Nanobody designs against a bacterial BFN domain-containing protein

Target: MYKEAKYITTIPGNDRKTAYLLCKNPKILVPMELKDESNFFYPDLCTIFRHILTTLRAEVVSSKIYKLQDGAFYTYLTLKQERKFTDINIPPVVALKICRMLDTPIFIDEKIIKNLGFFVSREMIENALKDSTKDH

Starting nanobody (numbered sequentially along the chain): QVQLVESGGGLVQAGGSLRLSCAASGSTYTPNAMGWYRQAPGKQREVVATSGSDGSIYYADSVKGRFTISRDNDKNTVDLQMNNLKPEDTADYYCRAVLFLRGFRLYIYWGQGTQVTVSS

Modelled complex:
Amino acid sequence: MYKEAKYITTIPGNDRKTAYLLCKNPKILVPMELKDESNFFYPDLCTIFRHILTTLRAEVVSSKIYKLQDGAFYTYLTLKQERKFTDINIPPVVALKICRMLDTPIFIDEKIIKNLGFFVSREMIENALKDSTKDH
Amino acid sequence: QVQLVESGGGLVQAGGSLRLSCAASGSTYTPNAMGWYRQAPGKQREVVATSGSDGSIYYADSVKGRFTISRDNDKNTVDLQMNNLKPEDTADYYCRAVLFLRGFRLYIYWGQGTQVTVSS
């Protein structure tokens, strides 16, 4: 079973980065440590992808993060062309970028949420968004 | 370094009770979440109950009404009272603590686990 999540931010690191997704009711923050540290190979593909979709009369409906295996997340996009739906596997970093660009929903398998997530309040999110210059 | 020490596991007959306890040491911050997870053989680790430092509480549906989580923020301890135990509650139980600080600094700590076995 899947829950809708909102992509909040990605925190960079040296070798890995952590994407944060927020599920609501109840509020659960899911940290996703992404193994792929490489950038995309070419310029902003989301703009090109949107143009291709428009030309083919297709749209992105949603994406689903469906599996965590060996530290890697697995994601597919759901595309709609006319009345037909097609799922394509894509890297999670790409899926997050596409969904932010196109304002499409992201879903996470509940097993991933239960295993990795933790409850948060609005105050905890607001505090996390502050710079860390006043630690201690 | 935060260290988590669990205690209270063991063998109990169905319908019985156990109390798990977990203490977090070495933290200058109150963890913003502490909780209990379990893993049965051949299954993924799953949440049992969690408690936030603000009083938020979650129970998995399978344990609601039977398990009670309690937390002492001054001592950084979290306890799980398990009543009316069933064979399907048999698992390794793990304590987890989460420090989630300004700038999205995240630290997650796990205990070594304590075995709970519920016999028919």

The structures and binding outcomes here were all predicted by computer, and none was measured.

1. V98M, G103Y and I108W: a worse predicted binder. In the starting baseline, the nanobody's CDR3 had Val98 against target Phe118 and Gly103 making backbone hydrogen bonds with target Ala128 and Lys130, while its Ile108 had no consistent partner. The variant could not be placed reliably. All three side chains grew, so crowding was a plausible cause.

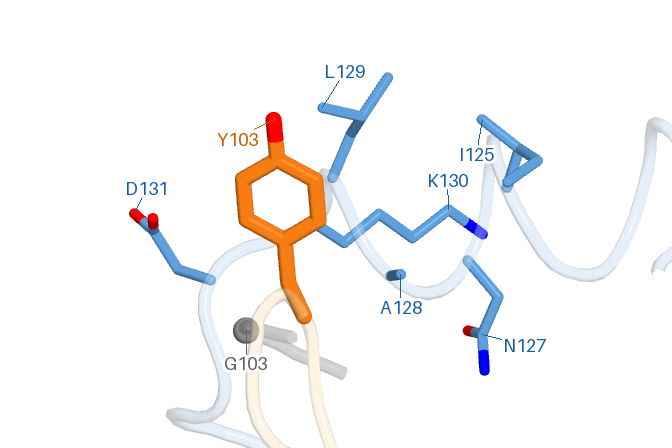
G103Y overlaid on the baseline pose near target Ala128 and Lys130, with the old side chain gray, the new one orange and target residues blue. Each close-up shows one of several predicted models, with close polar atoms joined by dashes; the text follows the consensus of the predictions, so the two can differ.

2. Predicted binding after R102H was about the same. Arg102 in CDR3 had rested against target Asn127 and Lys130 and hydrogen-bonded to the Asp131 backbone. Histidine only leaned on Asp131, and other contacts shifted, suggesting that arginine was dispensable. The baseline stayed.

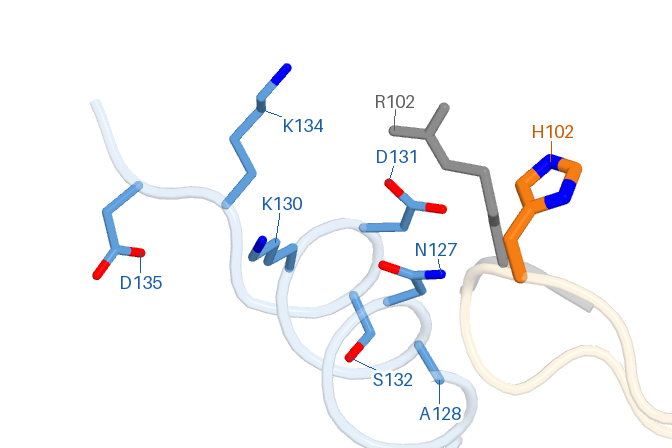
R102H beside target Asn127, Lys130 and Asp131.

3. Here's my read on R96G, F104Y and R105L: probably a large loss in predicted affinity. In CDR3, Arg96 had bonded to the target's Gly117 backbone, Arg105 had paired with target Asp135, and Phe104 had nestled among target Ile8, Thr9, Ile11, Tyr20, Ala128 and Leu129. No trustworthy pose emerged. Removing the arginines or adding a hydroxyl to that largely hydrophobic pocket could each have hurt.

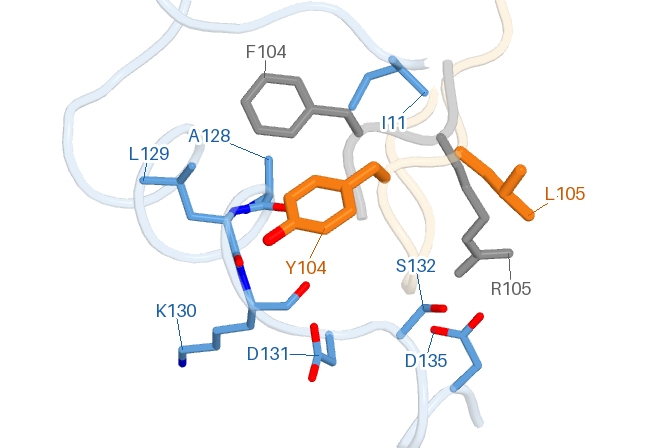
F104Y and R105L overlaid on the baseline pose near target Ile11, Leu129 and Asp135.

4. The Y58H variant showed improved predicted binding and became the baseline. This CDR2 position lay against target Phe119 with either ring, so the contacts did not explain the gain.

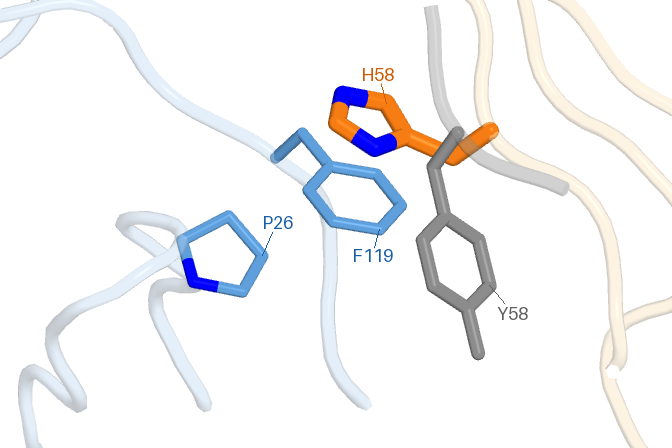
Y58H beside target Pro26 and Phe119.

5. S56R: no real change in predicted binding. Ser56 in CDR2 had lacked a steady partner, whereas the longer arginine reached target Phe119 and bonded to the Val120 backbone. Meanwhile, the nanobody's framework gained contacts with target Asn115, but CDR3 lost its Arg96 bond to target Gly117 and its Phe100 contact with target Met124. These shifts may have cancelled out, and Ser56 stayed.

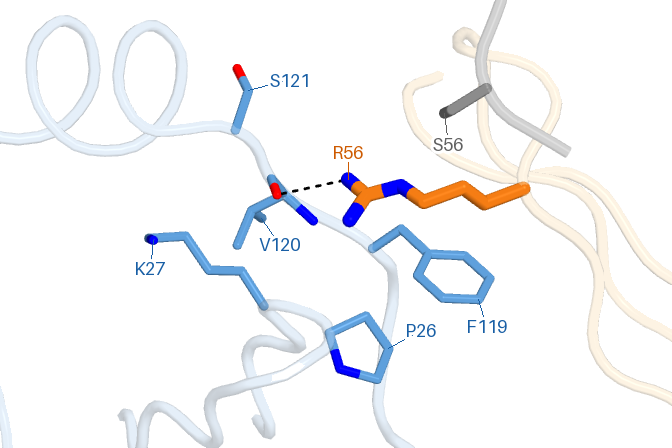
S56R near target Phe119 and Val120.

6. Modelled binding after A33D was essentially the same. Ala33 in CDR1 had made no lasting contact, while aspartate sat against target Phe118 and hydrogen-bonded to the Phe119 backbone. The cost of taking a carboxylate out of water may have offset that bond. The baseline was unchanged.

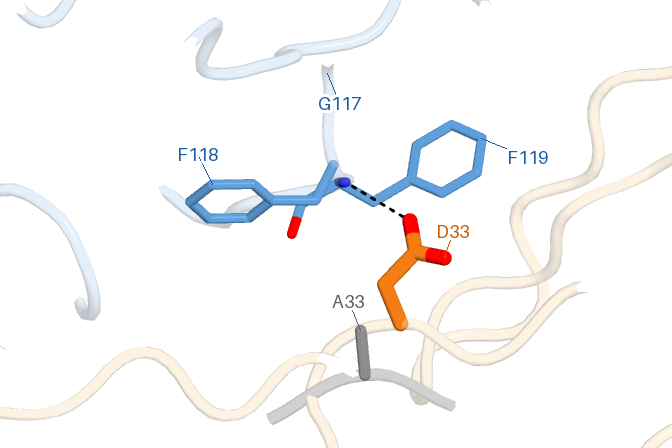
A33D beside target Phe118 and Phe119.

7. My read on T50K, H58Y and L101G: probably a gain in predicted affinity. Thr50 in CDR2 had only grazed target Phe119, but lysine bonded to the backbone of target Lys114 and Gly117, a natural job for a long side chain ending in an amine. The restored Tyr58 contacted target Lys114 as well as Phe119. In CDR3, Gly101 brushed target Asn127 and Ala128, as leucine had. Lys50 offered an attractive explanation, but it was never tested alone. All three substitutions entered the baseline.

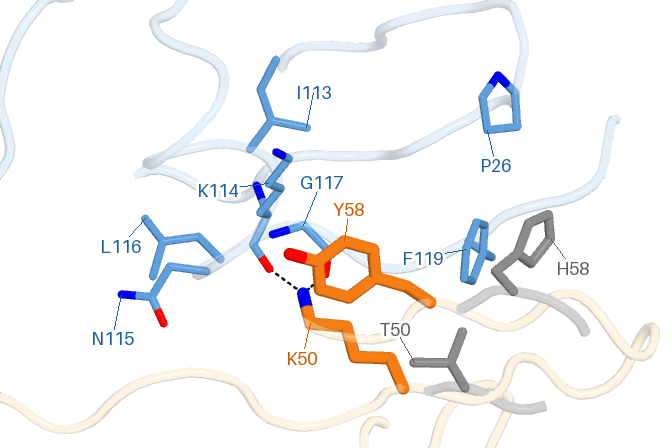
T50K and H58Y near target Lys114, Gly117 and Phe119.

8. The N32L, S56A and F104Y variant showed sharply reduced predicted binding. Asn32 in CDR1 had contacted target Met124, Ser56 had by then settled against target Phe119, and Phe104 had filled its pocket. The variant had no dependable pose. F104Y was shared with design 3, which made it a suspect without proving it responsible.

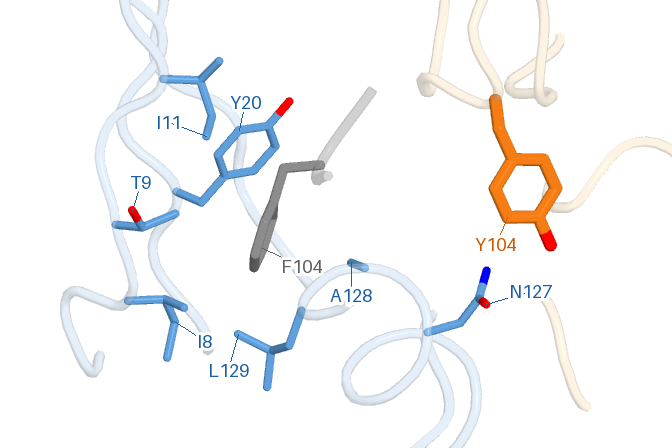
F104Y overlaid on the baseline pose among target Ile8, Ile11, Tyr20 and Leu129.

9. S56R, on the newer baseline: no appreciable change in predicted binding. Arginine kept serine's contact with target Phe119 and added hydrogen bonds to the backbone of target Lys27 and Val120. If those bonds were exposed, they may have been little better than bonds to water. Ser56 remained.

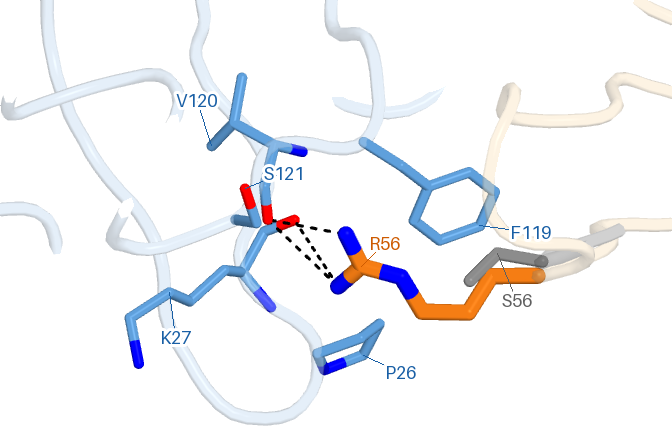
S56R near target Lys27, Phe119 and Val120.

10. Computed binding after R105S was about the same. The starting salt bridge between Arg105 and target Asp135 was absent from this baseline, where the arginine merely skimmed target Ser132. Serine made no regular contact, so there was apparently little to lose. Arg105 was retained.

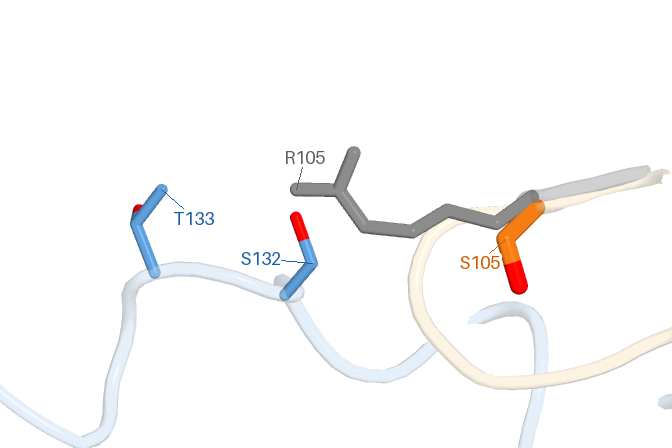
R105S near target Ser132 and Thr133.

11. My read on F100L, R102S and G103F: probably a loss in predicted affinity. Phe100 in CDR3 had spanned target Tyr20, Leu29, Phe118, Met124 and Ala128, and the smaller leucine let go of Tyr20 and Met124. Ser102 made only glancing contacts, losing arginine's bond to the target's Asp131 backbone. Phe103 preserved glycine's backbone bonds, so bulk there did not necessarily break them. I suspected poorer hydrophobic filling at position 100, though nothing isolated it.

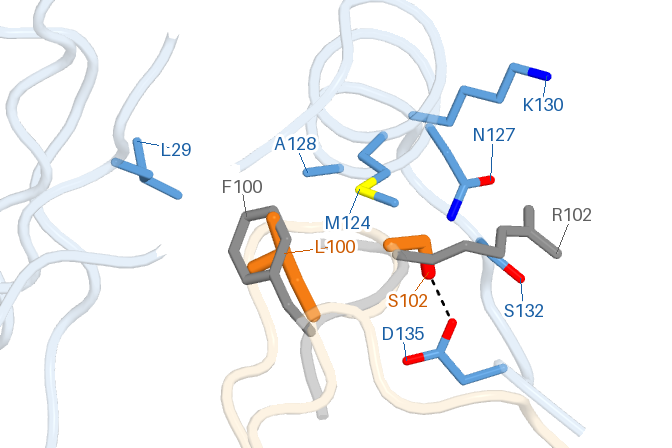
F100L and R102S near target Leu29, Met124, Ala128 and Lys130.

12. The F100I, G101L and F104M variant showed greatly reduced predicted binding. Ile100 lost target Leu29 and Met124, while Leu101 only brushed target Ala128. Met104 kept the backbone bonds to target Tyr20 and Ala128 but no longer reached Ile8. Those bonds evidently were not enough, and the hydrophobic surface probably suited broad, rigid rings better than branched or flexible chains.

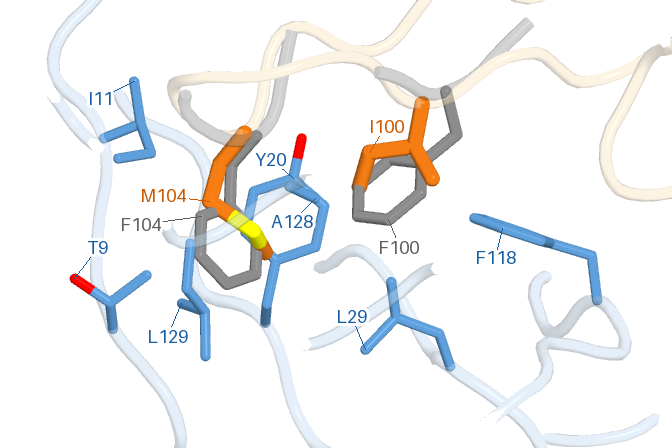
F104M and F100I among target Ile11, Tyr20, Leu29 and Phe118.

13. R102Q: no meaningful change in predicted binding. Glutamine stayed against target Lys130 but dropped arginine's bond to the Asp131 backbone, and the nanobody's Phe100 slipped off target Met124. As with histidine, the position seemed tolerant of another polar residue. The baseline kept arginine.

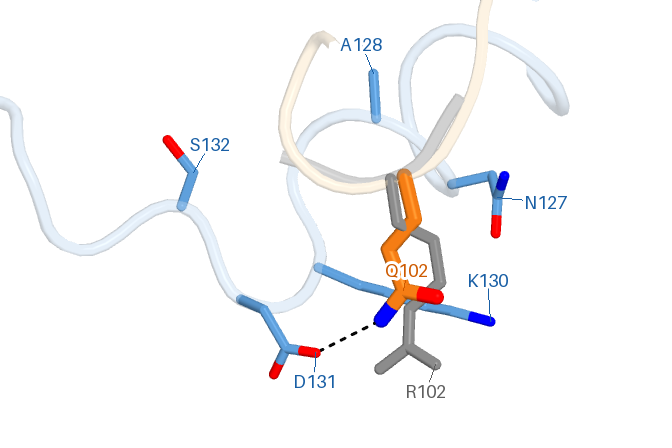
R102Q beside target Lys130 and Asp131.

14. Predicted binding after P31F, A33D and S56R was stronger, and this became the baseline. Phe31 in CDR1, like proline, had no steady target contact. Asp33 turned alanine's light touch on target Phe118 into a firm one and bonded to the Phe119 backbone, while Arg56 again bonded to the backbone of target Lys27 and Val120. The nanobody also gained contacts with target Asn115 and Val120 while releasing Met124. A33D and S56R had each been neutral alone, so the gain might have come from combining them, from the newer background, or from Phe31 reshaping the loop.

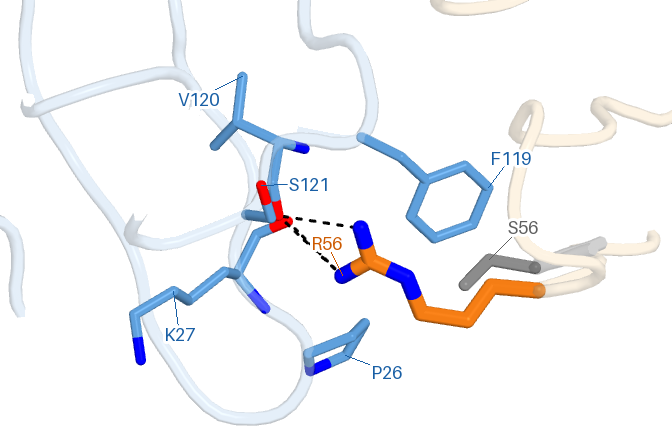
S56R beside target Lys27, Phe119 and Val120.

15. Here's my read on I57F, F100L and F104Y: probably a loss in predicted affinity. Position 57 in CDR2 only grazed target Phe119 either way, and Leu100 lost phenylalanine's contact with target Val120. Tyr104 kept the pocket contacts and added target Leu29, so tyrosine could fit in the model. A poorly satisfied hydroxyl or the smaller side chain at 100 may have been the cost.

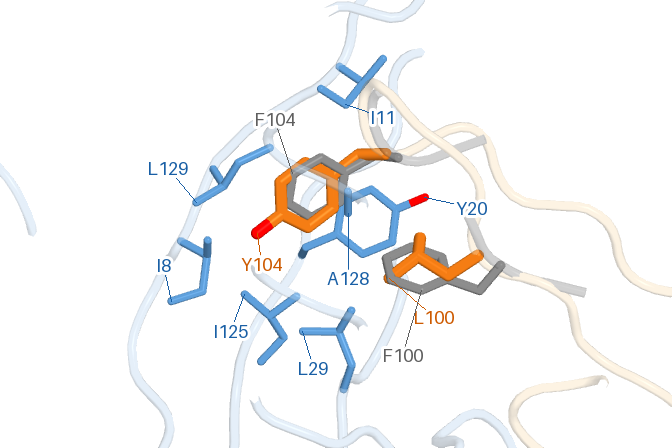
F104Y and F100L among target Ile11, Tyr20, Leu29 and Leu129.

16. The R56W, R105G and L106F variant showed much weaker predicted binding. Trp56 lay against target Pro26 and Phe119 but gave up arginine's bonds to the target backbone. Gly105 lost only a faint contact, though it may have loosened CDR3. Phe106 touched the same target residues as leucine: Tyr20, Pro31 and Phe118. Elsewhere, the nanobody's Phe100 lost target Tyr20 and regained Met124, and its Arg102 lost a salt bridge to target Asp135. That suggested a shifted loop, with no single substitution clearly responsible.

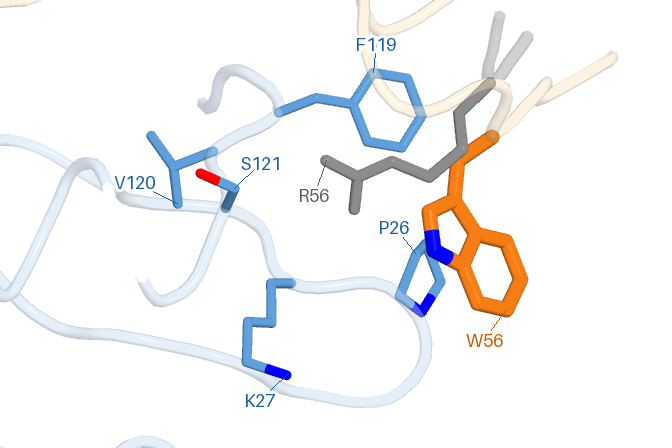
R56W near target Pro26, Lys27, Phe119 and Val120.

Design 14 was the best overall, differing from the start by P31F, A33D, T50K, S56R and L101G. Its predicted binding was far better than the starting nanobody's, with moderate confidence in the modelled interface.

Final nanobody: QVQLVESGGGLVQAGGSLRLSCAASGSTYTFNDMGWYRQAPGKQREVVAKSGSDGRIYYADSVKGRFTISRDNDKNTVDLQMNNLKPEDTADYYCRAVLFGRGFRLYIYWGQGTQVTVSS

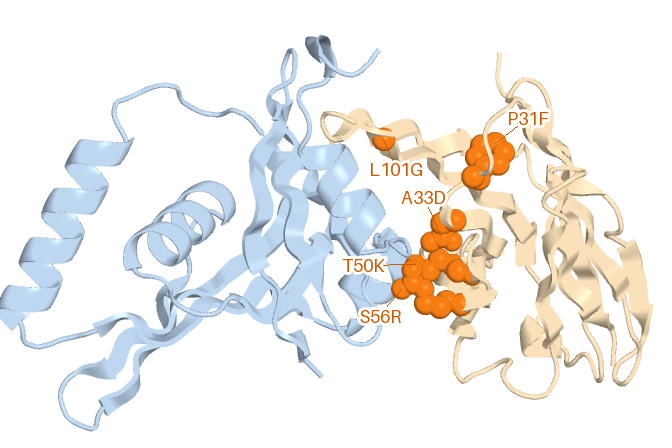
The final complex, with the target pale blue, the nanobody pale orange and the side chains that differ from the start as orange spheres.

Against this target, the predictions favored a hydrophobic CDR3: Phe104 in the pocket around target Ile8, Ile11, Tyr20 and Leu129, Phe100 across target Leu29, Phe118 and Ala128, and Val98 and Leu106 against target Phe118. The backbone of nanobody positions 103 and 104 fastened this loop with hydrogen bonds.

They also favored polar side chains able to reach the target's backbone, chiefly from Lys114 to Val120. The nanobody's Asp33, Tyr37, Lys50, Arg56 and Arg96 did that job, with a ring at 58 against target Phe119. Nanobody positions 102 and 105 tolerated the smaller polar residues tried there singly.

The main thing to avoid was replacing Phe100 or Phe104, followed by adding bulk at nanobody positions 103 or 106. Every such design was predicted to bind worse, although each carried other substitutions too.